# Nanobody Changes at a Lipoate–Protein Ligase Interface

The target is an archaeal lipoate–protein ligase, possibly a single domain of it.

Target sequence: MRTITHVYKPKDGKMIRVILALDNGKISKVVFAGDFFIDPPEKIKELENTLNGKGIEEALHLIETLLGEKVNLIGCSIEDFKKALHEAYTKSRA

Starting nanobody, numbered sequentially: QVQLQESGGGLVQAGGSLRLSCAASGSVSGLLAAGWYRQAPGKEREQVAGILGRDITDYADSVKGRFTISRDNDTVYLQMNSLKPEDTAVYYCAAVYRRSSRGWGNREYWGQGTQVTVSS

Predicted structure:
Amino acid sequence: MRTITHVYKPKDGKMIRVILALDNGKISKVVFAGDFFIDPPEKIKELENTLNGKGIEEALHLIETLLGEKVNLIGCSIEDFKKALHEAYTKSRA
Amino acid sequence: QVQLQESGGGLVQAGGSLRLSCAASGSVSGLLAAGWYRQAPGKEREQVAGILGRDITDYADSVKGRFTISRDNDTVYLQMNSLKPEDTAVYYCAAVYRRSSRGWGNREYWGQGTQVTVSS
């Protein structure tokens, strides 16, 4: 099992830190940190929990689904979260 | 305002042990991840141990089998056994805690460091 910490800084947004563990190419645990704002506040914990056990392609789609409706993001976009996770995943597979 | 505070550093002879602790100075809950880093004079800071969640751990090859990271609720520890002169460095704790309210993202904090000196 491998743990990675990755920072993604979008040009027009706040940094997103991803702390990621993989198990057999699937997400074992993930934490998102940063100065972004997300409302309702429980959504980030819901996202982190939902990604457990998922492969990267499904995880990227779940980010779209979970953050795409009834969620207010300030300081970063859905695409920023997707890119942050994808880069962390790629780094952990290297 | 939260600050991490390391303790347990000091001078020890080679082959000895130390236990480092990392505690927040303010009210925190929901420790999500933590790591121990070290920096020797003239060298870059390196991560020696990490913990994600309750028990997902990882170690630098240079300390595997000798160092153990652990946590008790929101306090982070590093047990350092079979210490070598090469382990001499300032040791730093970093940790991510869940923010309790308001929609703000989780935040990473760093300690000020504690000196570990291993004499031959």

Every structure and outcome here reflects a computed prediction of the interface, not a laboratory measurement.

## The loops facing the target's strands

The first mutant combines L32R in CDR1 with E108W in CDR3. Binder L32 rests against target V31, and binder E108 forms a salt bridge with target R17. If both changes are introduced, binding is predicted to improve, and they are carried forward. R32 keeps the V31 contact and pairs with target E48, despite lying near the positive target K29. W108 gives up the salt bridge but lies against target R17 and I19. Either the new charge pair or the broader nonpolar contact could explain the gain.

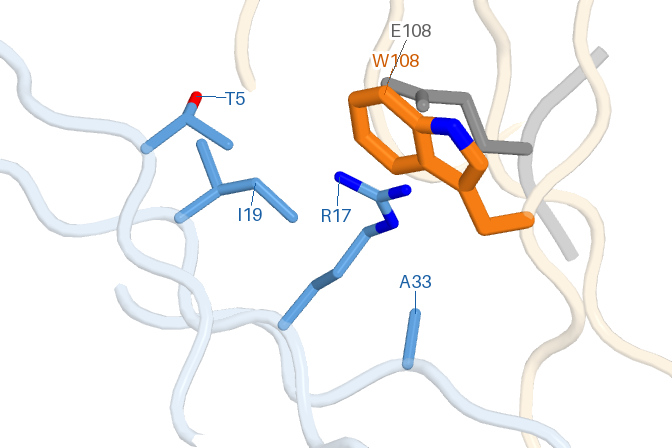
Binder change E108W beside target T5, R17, I19 and A33, with the old side chain gray, the new one orange and target residues blue. Here and below, any dashes link polar atoms that lie close in one sampled model; the text counts only contacts that most of the models share.

The next mutant carries L52F, N106L and R107G. Binder L52, in CDR2, sits against target I19, L20, K29 and V31. In CDR3, N106 hydrogen-bonds to target E48 and the backbone of F32 and G34, while R107 pairs with target D35. In predicted binding, this mutant is far inferior to the best design so far. No reliable pose emerges. Crowding at position 52 and the loss of polar side chains in CDR3 are both plausible causes.

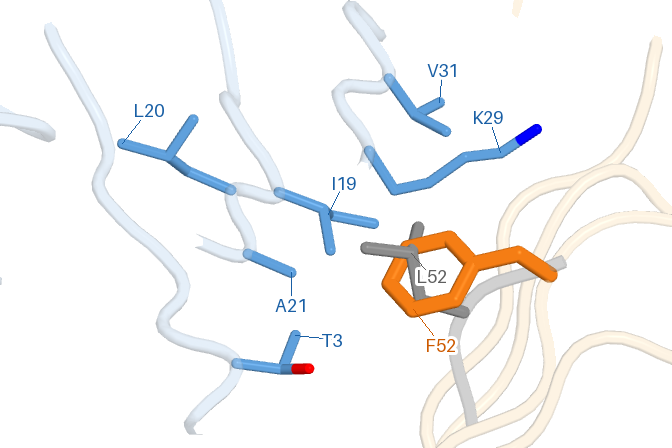
Binder change L52F with target T3, I19, L20, A21, K29 and V31.

A33G and V96T alter binder A33, which touches target I19, and binder V96, which touches target A33. Together they likely make the nanobody a looser binder. T96 retains its contact, but G33 has no consistent partner, and binder G103 and W104 lose contacts despite new hydrogen bonds elsewhere. Reduced nonpolar surface may be responsible.

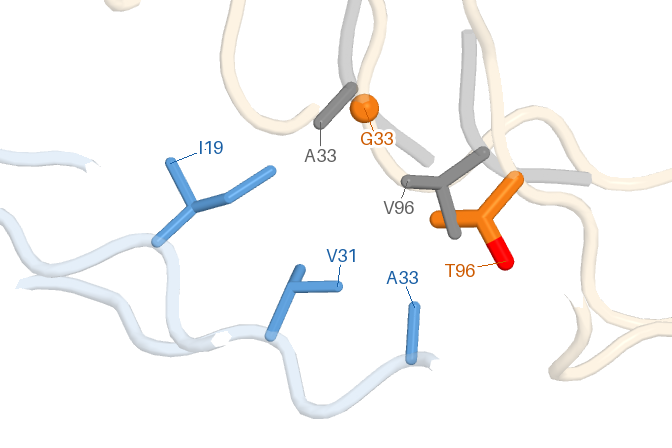
Binder changes V96T and A33G near target I19, V31 and A33.

G53I adds a branched side chain where the binder's glycine only grazes target K29. In its presence, modelled binding appears diminished. I53 contacts target K29 and V31, but binder D58 loses target T3. The added bulk may shift CDR2, costing more than the new contacts provide.

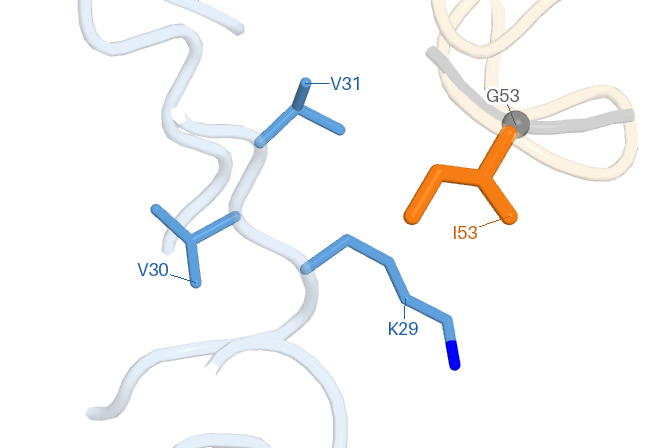
Binder change G53I beside target K29, V30 and V31.

L52K replaces only the binder leucine that lies among target I19, L20, K29 and V31. If it is introduced, binding is expected to weaken sharply. The complex cannot be placed with confidence, probably because a charge is poorly tolerated on this largely nonpolar patch beside the target's own lysine.

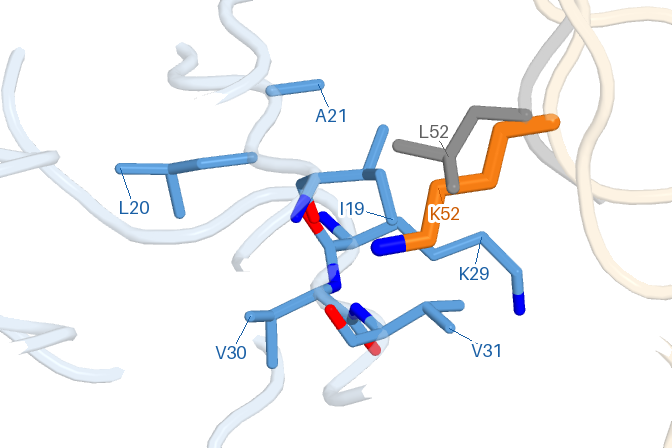
Binder change L52K, laid onto the earlier design's pose, with target I19, L20, A21, K29, V30 and V31.

## CDR3 and the neighbouring loops

R32L, S101G and W104R are tested together. Binder R32 contacts target V31 and E48 near K29, S101 has no stable partner, and W104 lies against target D35 and F36. In predicted binding, the mutant is superior to the best design so far, and all three changes are kept. L32 retains V31, G101 brushes target P41, and R104 lightly touches target I38 and P41. Binder L52 also regains target A21. The sparse new contacts do not explain the gain, though relief of repulsion near K29 or a more accommodating CDR3 might contribute.

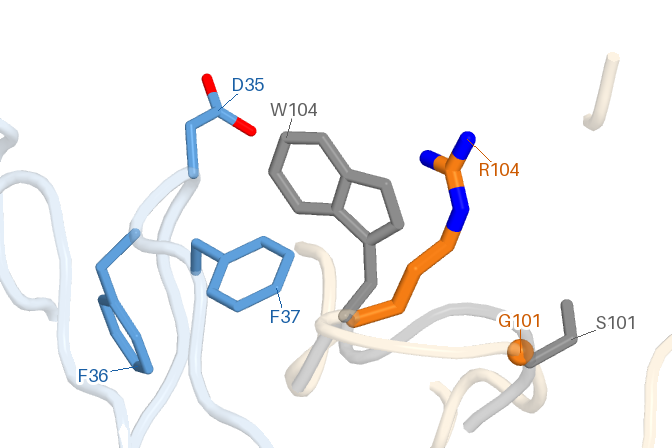
Binder changes W104R and S101G near target D35, F36 and F37.

The following mutant has R104Y, G105V and W108E. Binder R104 grazes target I38 and P41, G105 grazes target F36 and I38, and W108 covers target T5, R17 and I19. These changes likely yield a looser binder. Y104 finds no lasting contact, V105 meets target I38 and I44, and E108 restores the salt bridge to target R17. Valine may constrain a loop that benefits from glycine, but no change is isolated.

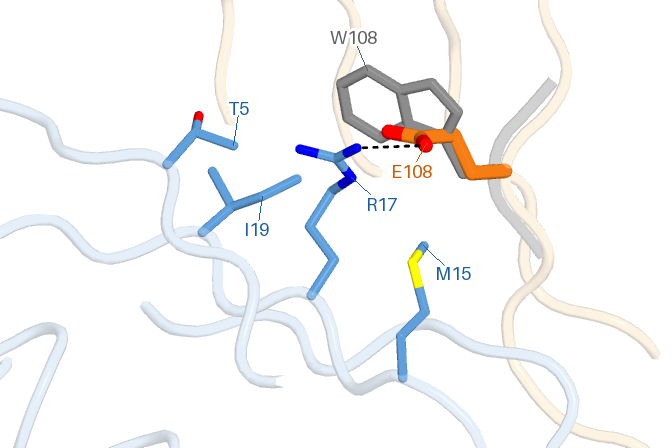
Binder change W108E with target T5, M15, R17 and I19.

L52D, R99T and R107K come next. Binder L52 contacts target I19, L20, A21, K29 and V31, R99 has no steady partner, and R107 pairs with target D35. With these changes, predicted binding appears greatly diminished. No dependable pose is found. Since K107 preserves the positive charge, the more likely cause is aspartate on the nonpolar patch, consistent with the result for L52K.

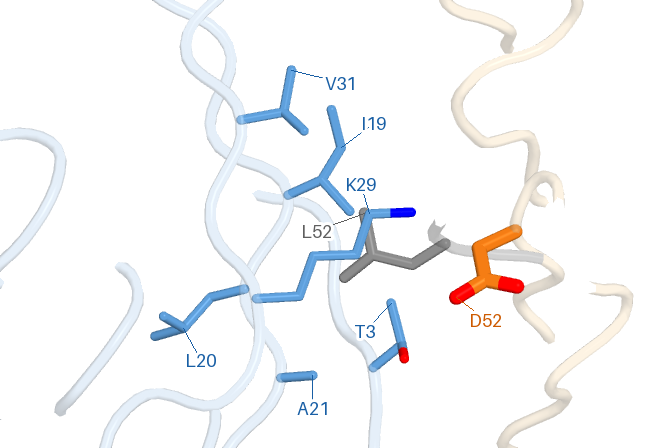
Binder change L52D with target T3, I19, L20, A21, K29 and V31.

L32T shortens the binder side chain that touches target V31. If it is introduced, binding is predicted to improve, and it is carried forward. T32 touches the same residue, so the contacts offer no explanation beyond showing that a smaller, more polar side chain can serve here.

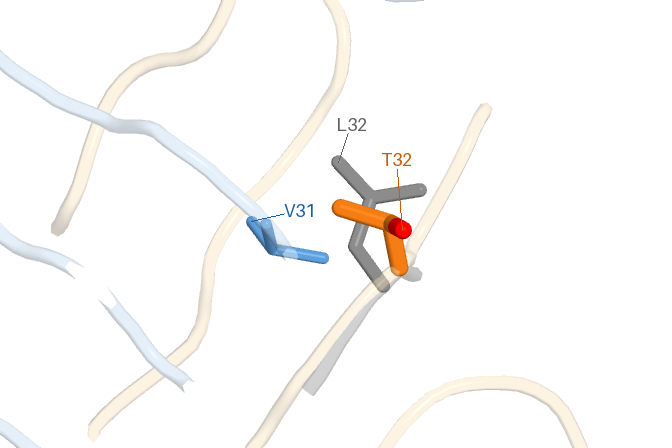
Binder change L32T beside target V31.

## The target's helix and adjoining surface

T32L, R98Y and W108E form the next mutant. Binder T32 touches target V31, and W108 covers target T5, R17 and I19. Binder R98 pairs with target E48 but also lies against the like-charged K45. In computed binding, the mutant is superior to the best design so far, and all three changes are kept. Y98 extends along target P41, E42, I44 and K45 and hydrogen-bonds to the E42 backbone. L32 keeps target V31, and E108 pairs with target R17. Tyrosine is the likeliest contributor, since it removes a repulsion and covers more of the helix, while the other changes restore starting residues. It is not tested alone, however.

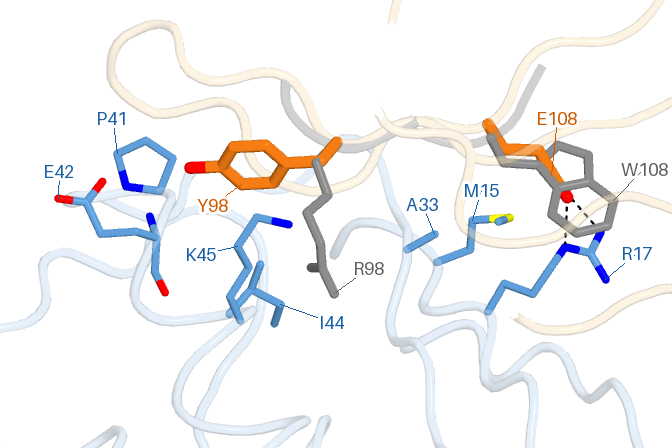
Binder changes R98Y and W108E with target M15, R17, A33, P41, E42, I44 and K45.

R102V and N106S shorten binder R102, which rests on target F37, and binder N106, which bonds to target F32, G34 and E48 and touches A33 and I44. The pair likely makes the nanobody a much looser binder. V102 only skims target F37 and D39. S106 keeps target A33 and the backbone bond to G34 but loses F32, I44 and E48, while binder Y98 loses target P41 and E42. The shorter side chains seem unable to hold CDR3 in place.

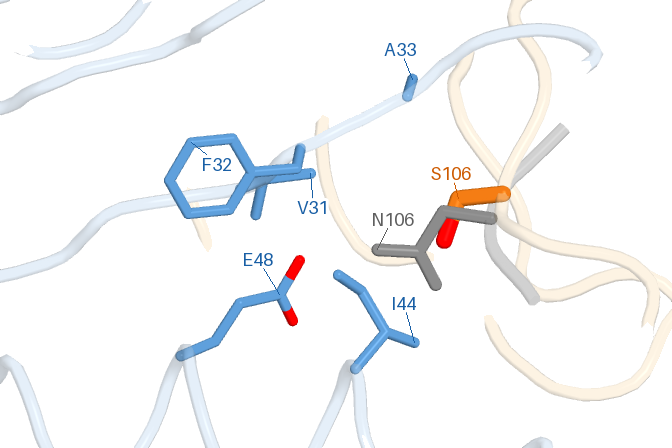
Binder change N106S with target V31, F32, A33, I44 and E48.

V96I enlarges the binder residue touching target A33. In its presence, predicted binding appears essentially unaffected, and valine stays. I96 also reaches target I19 and V31, but binder L52 loses target L20 and A21, so the gains and losses may cancel.

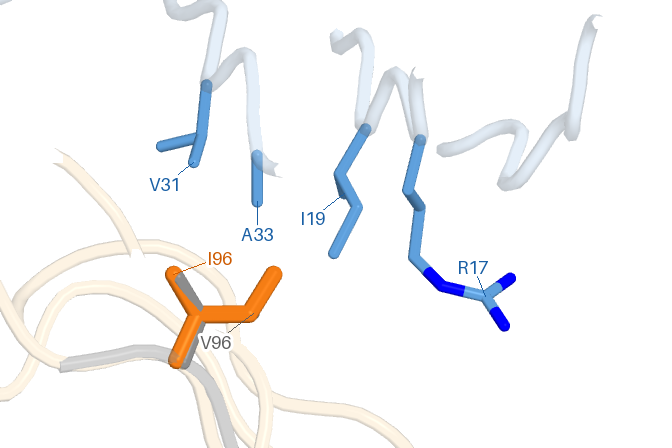
Binder change V96I with target R17, I19, V31 and A33.

## The target's edge at I38 and the flanking contacts

G103M alters a binder glycine whose backbone hydrogen-bonds to target I38 and D39. If it is introduced, binding is expected to weaken greatly. M103 keeps the I38 bond and touches target F37, D39 and I74, but the bond to D39 disappears. Glycine may permit a backbone shape or close approach that a side chain disrupts.

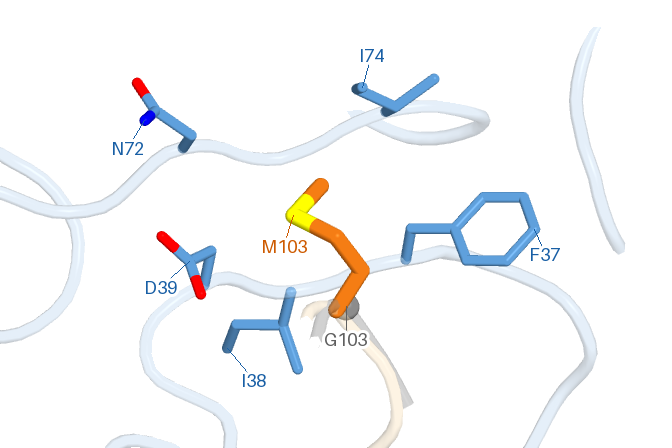
Binder change G103M with target F37, I38, D39, N72 and I74.

I56V, G101N and G105K are combined next. Binder I56 contacts target M1, A21 and K29, G101 grazes target P41, and G105 grazes target I38, P41 and I44. In predicted binding, the mutant is far inferior to the best design so far. V56 and K105 make only light contacts, and N101 makes none consistently. Binder D58 loses its bond to target T3, and Y98 loses target P41 and its bond to E42. Reduced CDR2 coverage and a reshaped CDR3 may both contribute.

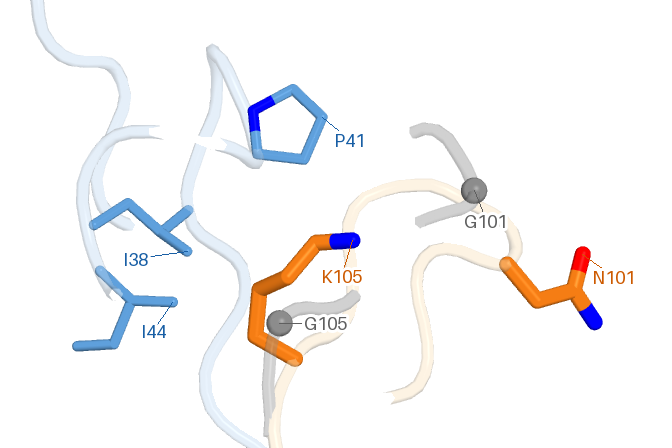
Binder changes G105K and G101N near target I38, P41 and I44.

L32P, I56T and G103N alter the binder residues that meet target V31, the M1/A21/K29 patch, and I38 and D39, respectively. They likely produce a much looser binder. P32 retains V31 and N103 bonds to both I38 and D39, but T56 only brushes A21. Binder D58 and Y98 again lose their hydrogen bonds. The result fits a preference for glycine at 103 and isoleucine at 56, without separating the effects.

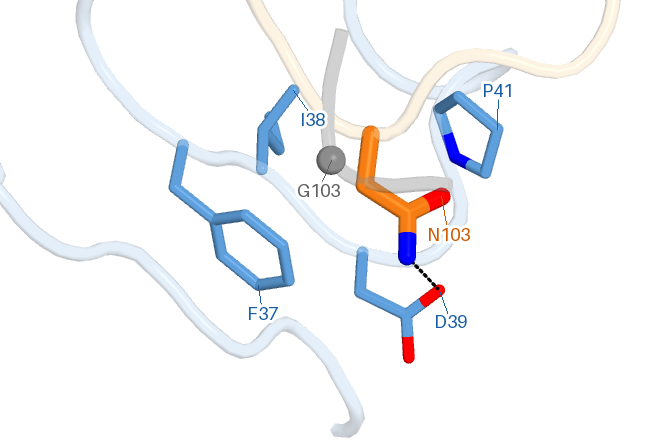
Binder change G103N with target F37, I38, D39 and P41.

L32F and Y98L change the binder leucine on target V31 and the tyrosine along target P41, E42, I44 and K45. In their presence, modelled binding appears greatly diminished. No trustworthy pose results. Leucine lacks tyrosine's ring and hydroxyl, and phenylalanine may fit poorly at 32, so either could be responsible.

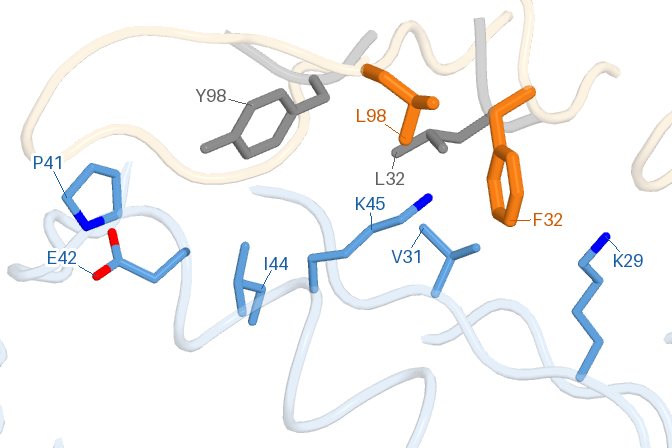
Binder changes Y98L and L32F with target K29, V31, P41, E42, I44 and K45.

## What the target wants from a binder

The best design overall differs from the start by R98Y, S101G and W104R. It has a confidently modelled interface and is predicted to bind far better than the starting nanobody.

Final sequence: QVQLQESGGGLVQAGGSLRLSCAASGSVSGLLAAGWYRQAPGKEREQVAGILGRDITDYADSVKGRFTISRDNDTVYLQMNSLKPEDTAVYYCAAVYYRSGRGRGNREYWGQGTQVTVSS

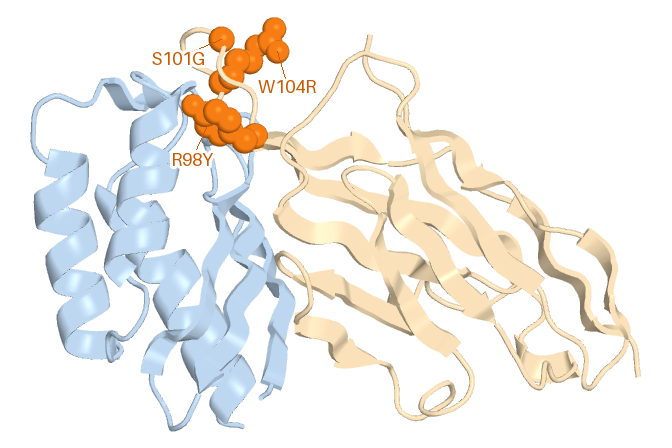
The final complex, with the target pale blue, the binder pale orange and side chains that differ from the start shown as orange spheres.

On the target's strands, the predictions favor medium-sized nonpolar side chains: binder L52 against target I19, L20, A21, K29 and V31, I56 against target M1, A21 and K29, and valine or isoleucine at 96 against target A33. Binder position 32 accepts leucine or threonine on target V31, with threonine ahead in the direct comparison.

In CDR3, they favor Y98 along the target helix, G103 bonded to target I38 and D39, and N106 linking target F32, G34 and E48. Binder R102 rests on target F37, while R107 and E108 complement target D35 and R17, although tryptophan at 108 also appears in improved designs. Much of this support comes from combined changes.

The clearest things to avoid in the binder are a charge at 52 and bulk at 53 or 103. Shortening 56 or 106 and replacing G105 also accompany weaker predicted binding. Extra contacts at one position are no advantage when they come at the expense of established ones.